# Mutating a minibinder against a DUF2089 domain-containing protein

The target was a DUF2089 domain-containing protein.

Target sequence: MKKDDVPDWILSLELEEVEFVKKFIVSSGSLKELAKHYDVSYPTVRIRVDRIIQKIEVNEKIENEPFITYIKQMAIEDRITIEDAKKIIGKYRLERGNNE

Starting binder: NALLKAFKDYAKAAIKRQQSLIKMAVKNGVDLSSEAGDIQEKGKEYKKVLSDAMDKLRDSVKKGEISQKDVNDAQDMYEYVQFNQKRLILLTLD

The predicted pose of the binder on its target:
């Protein structure tokens, strides 16, 4: 399998999360075995599984526009409102499209 | 420990609310723009309440009242709340 053939949902996972998925499969889905392996409680394992499931289900393309990434990060950090972030990103995209 | 239980109950409620909104956006295609203000305000609340409680939980470990495993589990829950909040903001921006 070439690197370019790797599904986006795999690329969205960190290396530790990929290892967790592998361990989950090897354990035949036993959350109790995962809890023992990682030395954490059963609810903690369930939270980690849910986090990975959400990454897979919320399939976002990898953002490679540094300016847009910066504005999104400002909203995540509560430095600007989501409404202002949307306006800034929208104006940026319009300006870029006008310069084609 | 009463603080640990309160922390977990609050974090579970936060996660449940966040997951409901994520499902609305992802599975039902609901535009979260009208919820944007509430999403950010709740995120600020979660961060303050849970981070303050985490500081107290770490002190409880030093006093021998709860285990380090309990604190690690609580930290994992807080990180999940933070992860869900990041996802909600990104979903709302799209």
């Amino acid at each position: 399998m070439k690197k370019d053939d790797v599904p986006d949902w795999i690329l969205s996972l960190e290396l530790e999360e990929v290892e967790f998925v592998k361990k989950f499969i090897v354990s035949s889905g036993s959350l109790k075995e995962l809890a023992k392996h990682y030395d954490v409680s059963y609810p903690t394992v369930r939270i980690r599984v849910d986090r990975i499931i959400q990454k897979i289900e919320v399939n976002e393309k990898i953002e490679n526009e540094p300016f847009i990434t910066y504005i999104k990060q400002m909203a995540i950090e509560d430095r600007i409102t989501i409404e202002d972030a949307k306006k800034i990103i929208g104006k940026y995209r319009l300006e870029r499209g006008n310069n084609e | 420990n009463a603080l640990l239980k309160a922390f977990k109950d609050y974090a579970k409620a936060a996660i449940k609310r966040q997951q409901s909104l994520i499902k609305m956006a992802v599975k039902n295609g609901v535009d979260l723009s009208s919820e944007a203000g509430d999403i950010q305000e709740k995120g600020k609340e979660y961060k303050k309440v849970l981070s303050d409680a985490m500081d107290k939980l770490r002190d409880s470990v030093k006093k021998g009242e709860i285990s380090q495993k309990d604190v690690n589990d609580a930290q994992d829950m807080y990180e999940y709340v933070q992860f869900n909040q990041k996802r909600l903001i990104l979903l709302t921006l799209d």

All structures and outcomes were computed rather than measured in an assay.

## 1. D76N and F83L

When the binder took on D76N and F83L, its predicted engagement was preserved, and the starting design remained the template. In helix 3, N76 exchanged the aspartate's salt bridge with target R48 for a hydrogen bond to target R51. The smaller L83 still touched target R51 and Q54 but no longer reached K55.

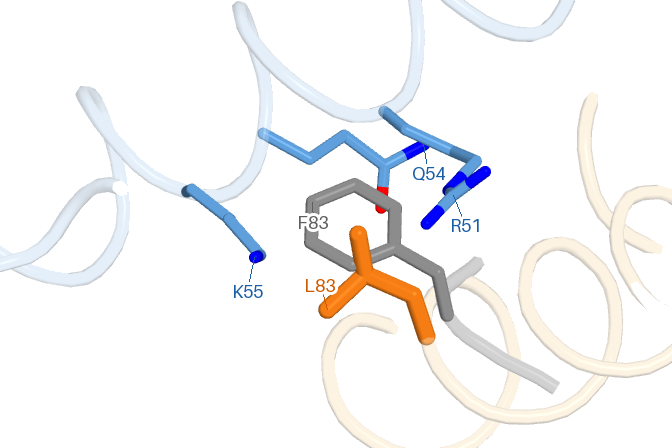
F83L beside target R51, Q54 and K55, with the old side chain gray, the new one orange and target residues blue. Each close-up shows one of several predicted models, with close polar atoms joined by dashes; the text goes by what most predictions agree on, which may be fewer bonds.

## 2. K44H

K44H read as a loss in predicted affinity and was dropped. The helix 2 lysine had rested against target D78, which histidine scarcely reached. A long, positive side chain probably suited this acidic loop residue better than a shorter, mostly neutral ring.

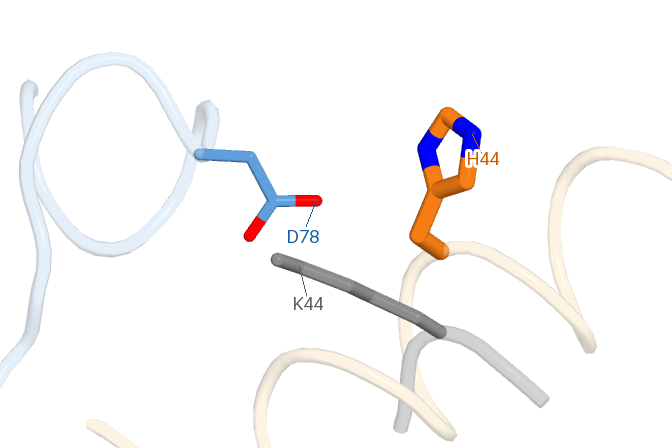
K44H beside target D78.

## 3. D76L and F83L

The computed effect of D76L with F83L was neutral, leaving the template unchanged. Neither leucine kept a consistent contact, and binder K69 and Y80 lost their packing against target V40 and R51, respectively. The contacts did not explain why these losses were tolerated.

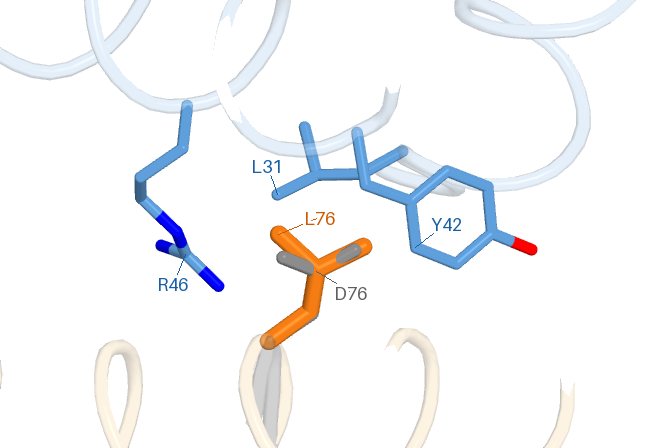
D76L, with the old binder superimposed on the new pose and target L31, Y42 and R46 drawn.

## 4. K69E and L93I

With K69E and L93I, predicted binding improved, and this mutant became the template. In helix 3, E69 replaced a salt bridge to target D39 with a close pairing of like charges. I93 stayed against target K72, A85 and K86 but left I82. Neither change was an obvious benefit, although binder N72 gained a hydrogen bond to the target D39 backbone, which may have contributed.

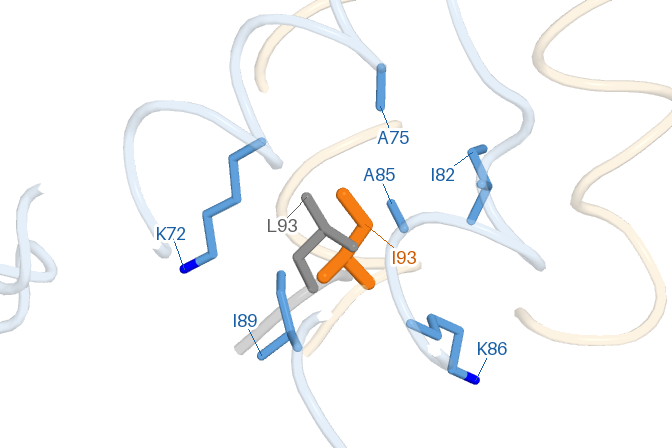
L93I among target K72, I82, A85 and K86.

## 5. E69I and L90F

On receiving E69I and L90F, the binder was expected to engage about as well as the template, which was retained. I69 removed the like-charge pairing and lay along target D39, V40 and S41. In helix 3, F90 met target K72 and I76 as leucine had. Opposing effects of the two mutations could not be excluded.

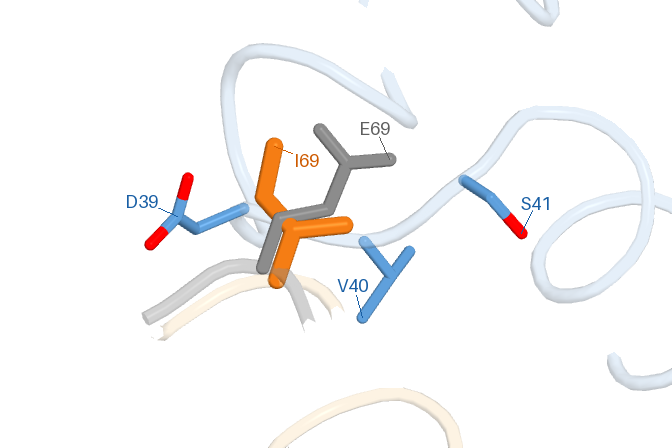
E69I beside target D39, V40 and S41.

## 6. E69M

E69M alone brought a predicted gain in affinity and entered the template. Methionine kept the contact with target V40, added S41 and removed the negative charge near D39. A flexible, uncharged chain plausibly fitted this loop well. Charge relief may not have been the whole reason, since isoleucine, alongside L90F, had brought no gain.

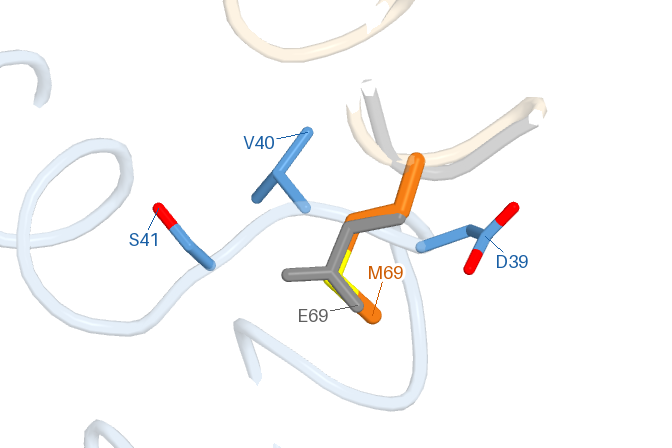
E69M beside target D39, V40 and S41.

## 7. A36L and T92S

A36L with T92S was neutral for modelled binding, and neither was kept. In helix 2, L36 extended the alanine's contact with target I82 to E83, while S92 in helix 3 largely withdrew from I82. Added bulk on one side may have offset its removal on the other.

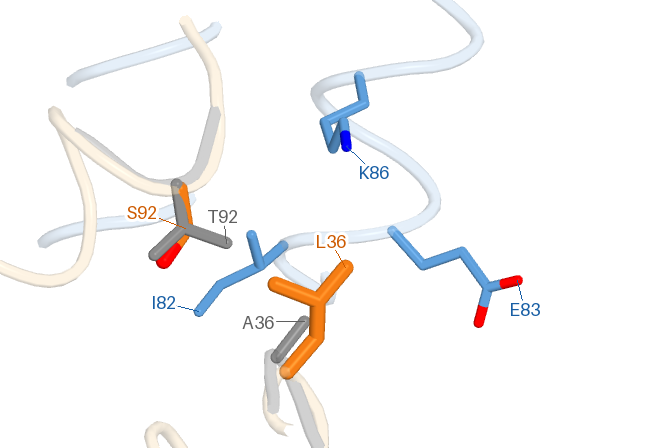
A36L and T92S around target I82, E83 and K86.

## 8. M77L

Under M77L, predicted binding held, and the template stood. This helix 3 methionine had made no lasting contact, and leucine only grazed target I47, suggesting a position peripheral to the interface.

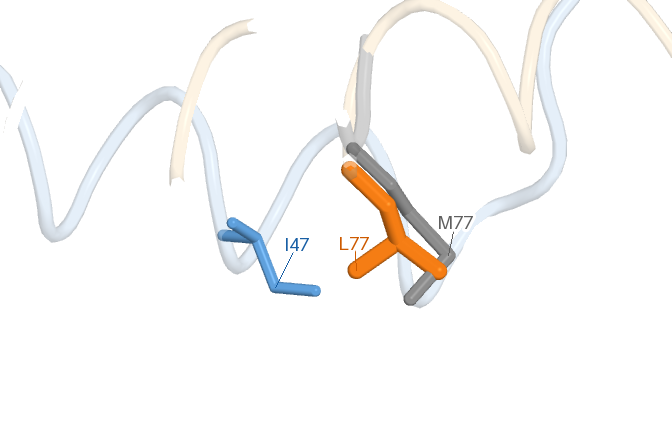
M77L near target I47.

## 9. F83R and I93L

Once the binder carried F83R and I93L, its predicted engagement was severely impaired, and both were discarded. R83 lost the phenylalanine's contact with target K55 and brought positive charge close to target R51. L93 regained target I82, while binder Q19 and N72 lost their hydrogen bonds to the target. Repulsion at the basic patch was a plausible cause, though F83R was never tested alone.

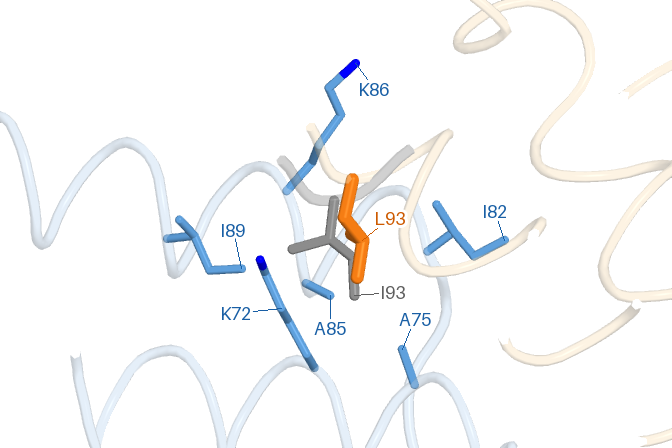
I93L among target K72, I82, A85 and K86.

## 10. D73P and F83L

The prediction for D73P with F83L was a loss in affinity, so the template stayed. In helix 3, D73 had hydrogen-bonded to target S41 and T44. Proline made none of those bonds, and it also tends to distort helices. Because L83 kept its contacts with target R51 and K55, and had appeared in two neutral mutants, proline was the likelier cause.

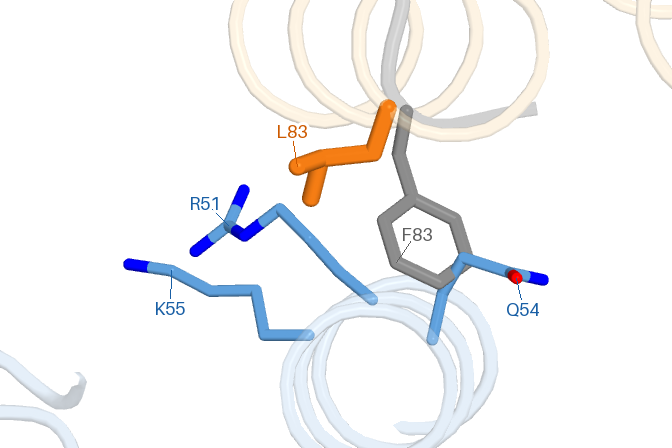
F83L beside target R51, Q54 and K55.

## 11. R87E and D94N

The computed effect of R87E with D94N was unfavorable, and the pair was set aside. In helix 3, E87 still touched target V58 but lacked the arginine's hydrogen bond to target Q54. At the binder's C-terminus, neutral N94 gave up the salt bridge with target K72. Either loss could have mattered, and new contacts elsewhere evidently did not compensate.

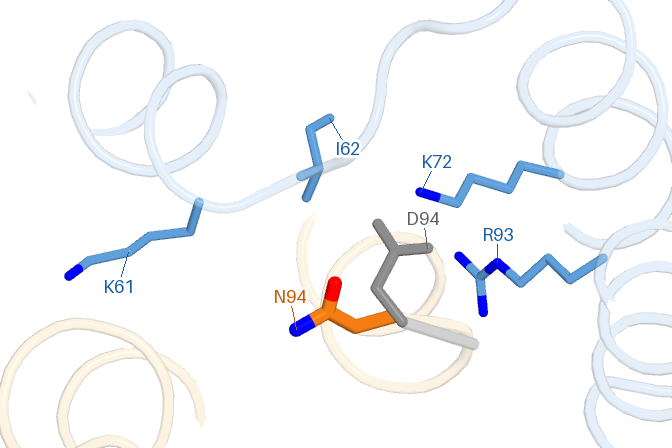
D94N with target K61, I62, K72 and R93.

## 12. S33D and D76A

Following S33D and D76A, modelled binding improved, and both joined the template. In helix 2, D33 turned a hydrogen bond with target K86 into a salt bridge. A76 gave up the bridge to target R48 and most contact with T44, while binder E79 regained a bridge to target R51. The new charge pairs may have outweighed one that earlier mutants had suggested was dispensable, but neither mutation could be credited separately.

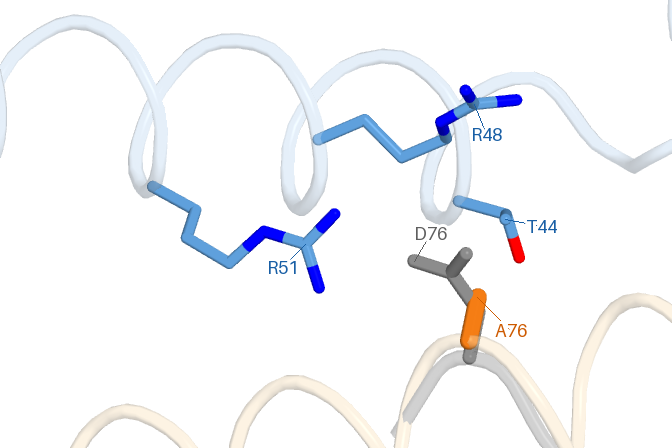
D76A near target T44, R48 and R51.

## 13. M69S and I93L

When the binder took on M69S and I93L, its expected engagement weakened, and neither was adopted. S69 hydrogen-bonded to the target D39 backbone but lost the methionine's contact with V40. L93 traded target K86 for I82. Reduced nonpolar packing at the loop, a preference for isoleucine at binder position 93, or both could have been responsible.

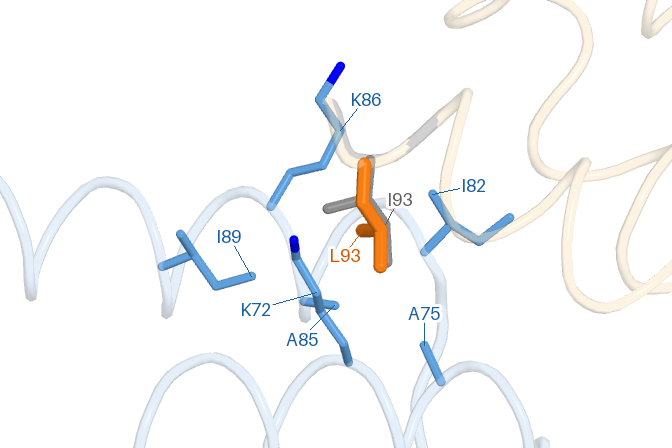
I93L among target K72, I82, A85 and K86.

## 14. Q40Y and M69R

Q40Y with M69R read as a drop in computed affinity, leaving the template in place. In helix 2, Q40 had hydrogen-bonded to the backbone of target A75, I80 and I82. Tyrosine lay against that region but reproduced none of the amide's bonds. R69 restored a salt bridge to target D39, which did not suffice to preserve predicted binding.

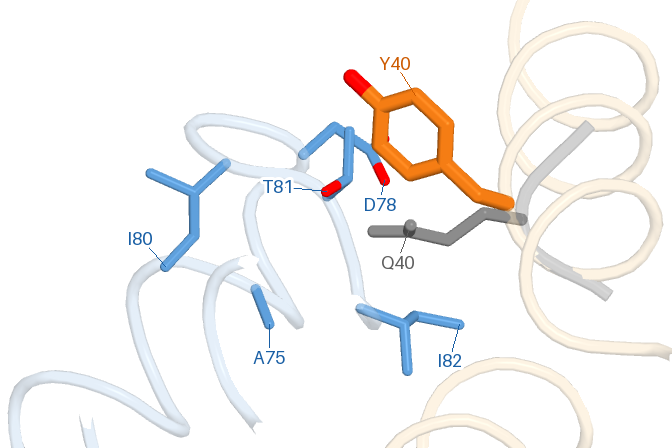
Q40Y among target A75, D78, I80, T81 and I82.

## 15. D33N and F83W

D33N with F83W had a neutral predicted effect and was not carried forward. N33 reduced the salt bridge with target K86 to a hydrogen bond, while W83 covered target R51, Q54 and K55 as phenylalanine had. The site appeared to accommodate a larger ring, although the mutations may have offset each other.

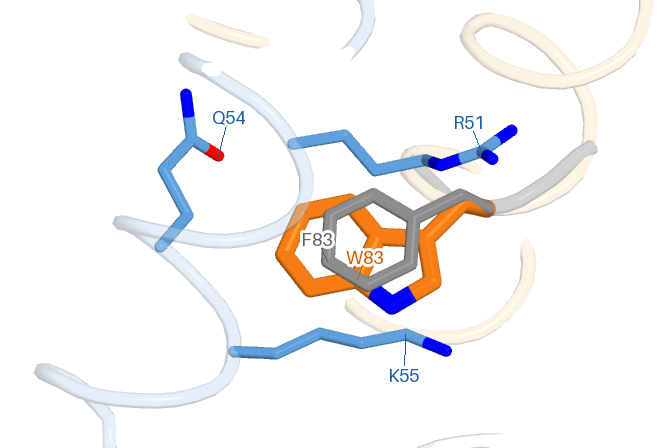
F83W beside target R51, Q54 and K55.

## 16. Q40L and Y80E

With Q40L and Y80E, predicted binding worsened, and the template was kept. L40 still touched target T81 and I82, but its side chain could not hydrogen-bond to their loop's backbone. In helix 3, E80 exchanged the tyrosine's hydrogen bond with target Q54 for a salt bridge to R51. This second decline on replacing Q40 suggested that its bonds mattered, though neither mutant isolated it.

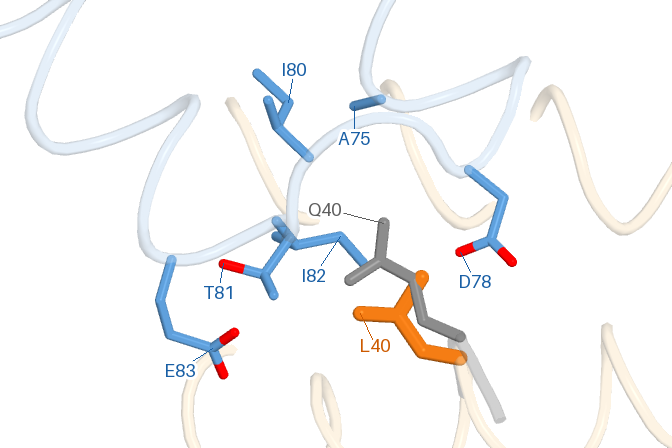
Q40L among target A75, I80, T81 and I82.

## The final design and the target's preferences

The best design was mutant 12, which carried S33D, K69M, D76A and L93I relative to the start. It was predicted to bind far better than the starting binder, and its interface was modelled with confidence.

Final binder: NALLKAFKDYAKAAIKRQQSLIKMAVKNGVDLDSEAGDIQEKGKEYKKVLSDAMDKLRDSVKKGEISQMDVNDAQAMYEYVQFNQKRLILLTID

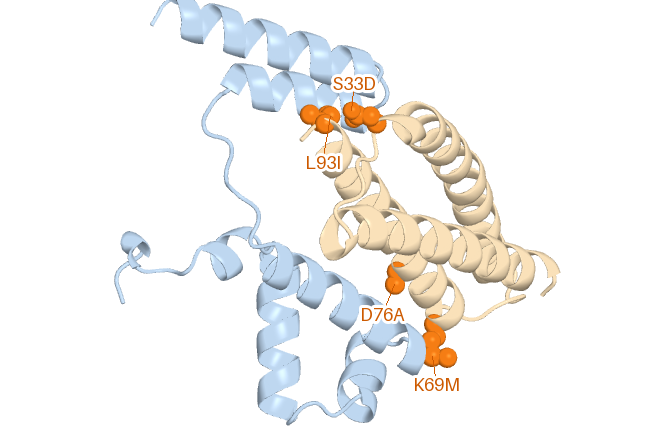
The final complex, with the target pale blue, the binder pale orange and side chains differing from the start as orange spheres.

The predictions favored a binder that met the target's A75–K86 region with a hydrogen-bonding glutamine at position 40, a lysine at 44 and, less certainly, an aspartate at 33. Binder A36, I89, L90, T92 and I93 supplied the surrounding packing, and the acidic D94 paired with target K72.

At the target's D39–S41 loop, they favored a flexible, nonpolar methionine at binder position 69, the only gain isolated by a single mutation, alongside hydrogen bonds from binder N72 and D73. Along the target helix bearing R51 and K55, binder Y80 provided aromatic packing, position 83 accepted phenylalanine, leucine or tryptophan, and alanine sufficed at 76.

The predictions disfavored histidine at binder position 44. On the weaker evidence of paired mutations, they also argued against replacing Q40, introducing serine or arginine at 69 or proline at 73, returning to leucine at 93, and removing R87 and D94 together. The sharpest predicted decline accompanied arginine at 83, placed against an already positive patch of the target.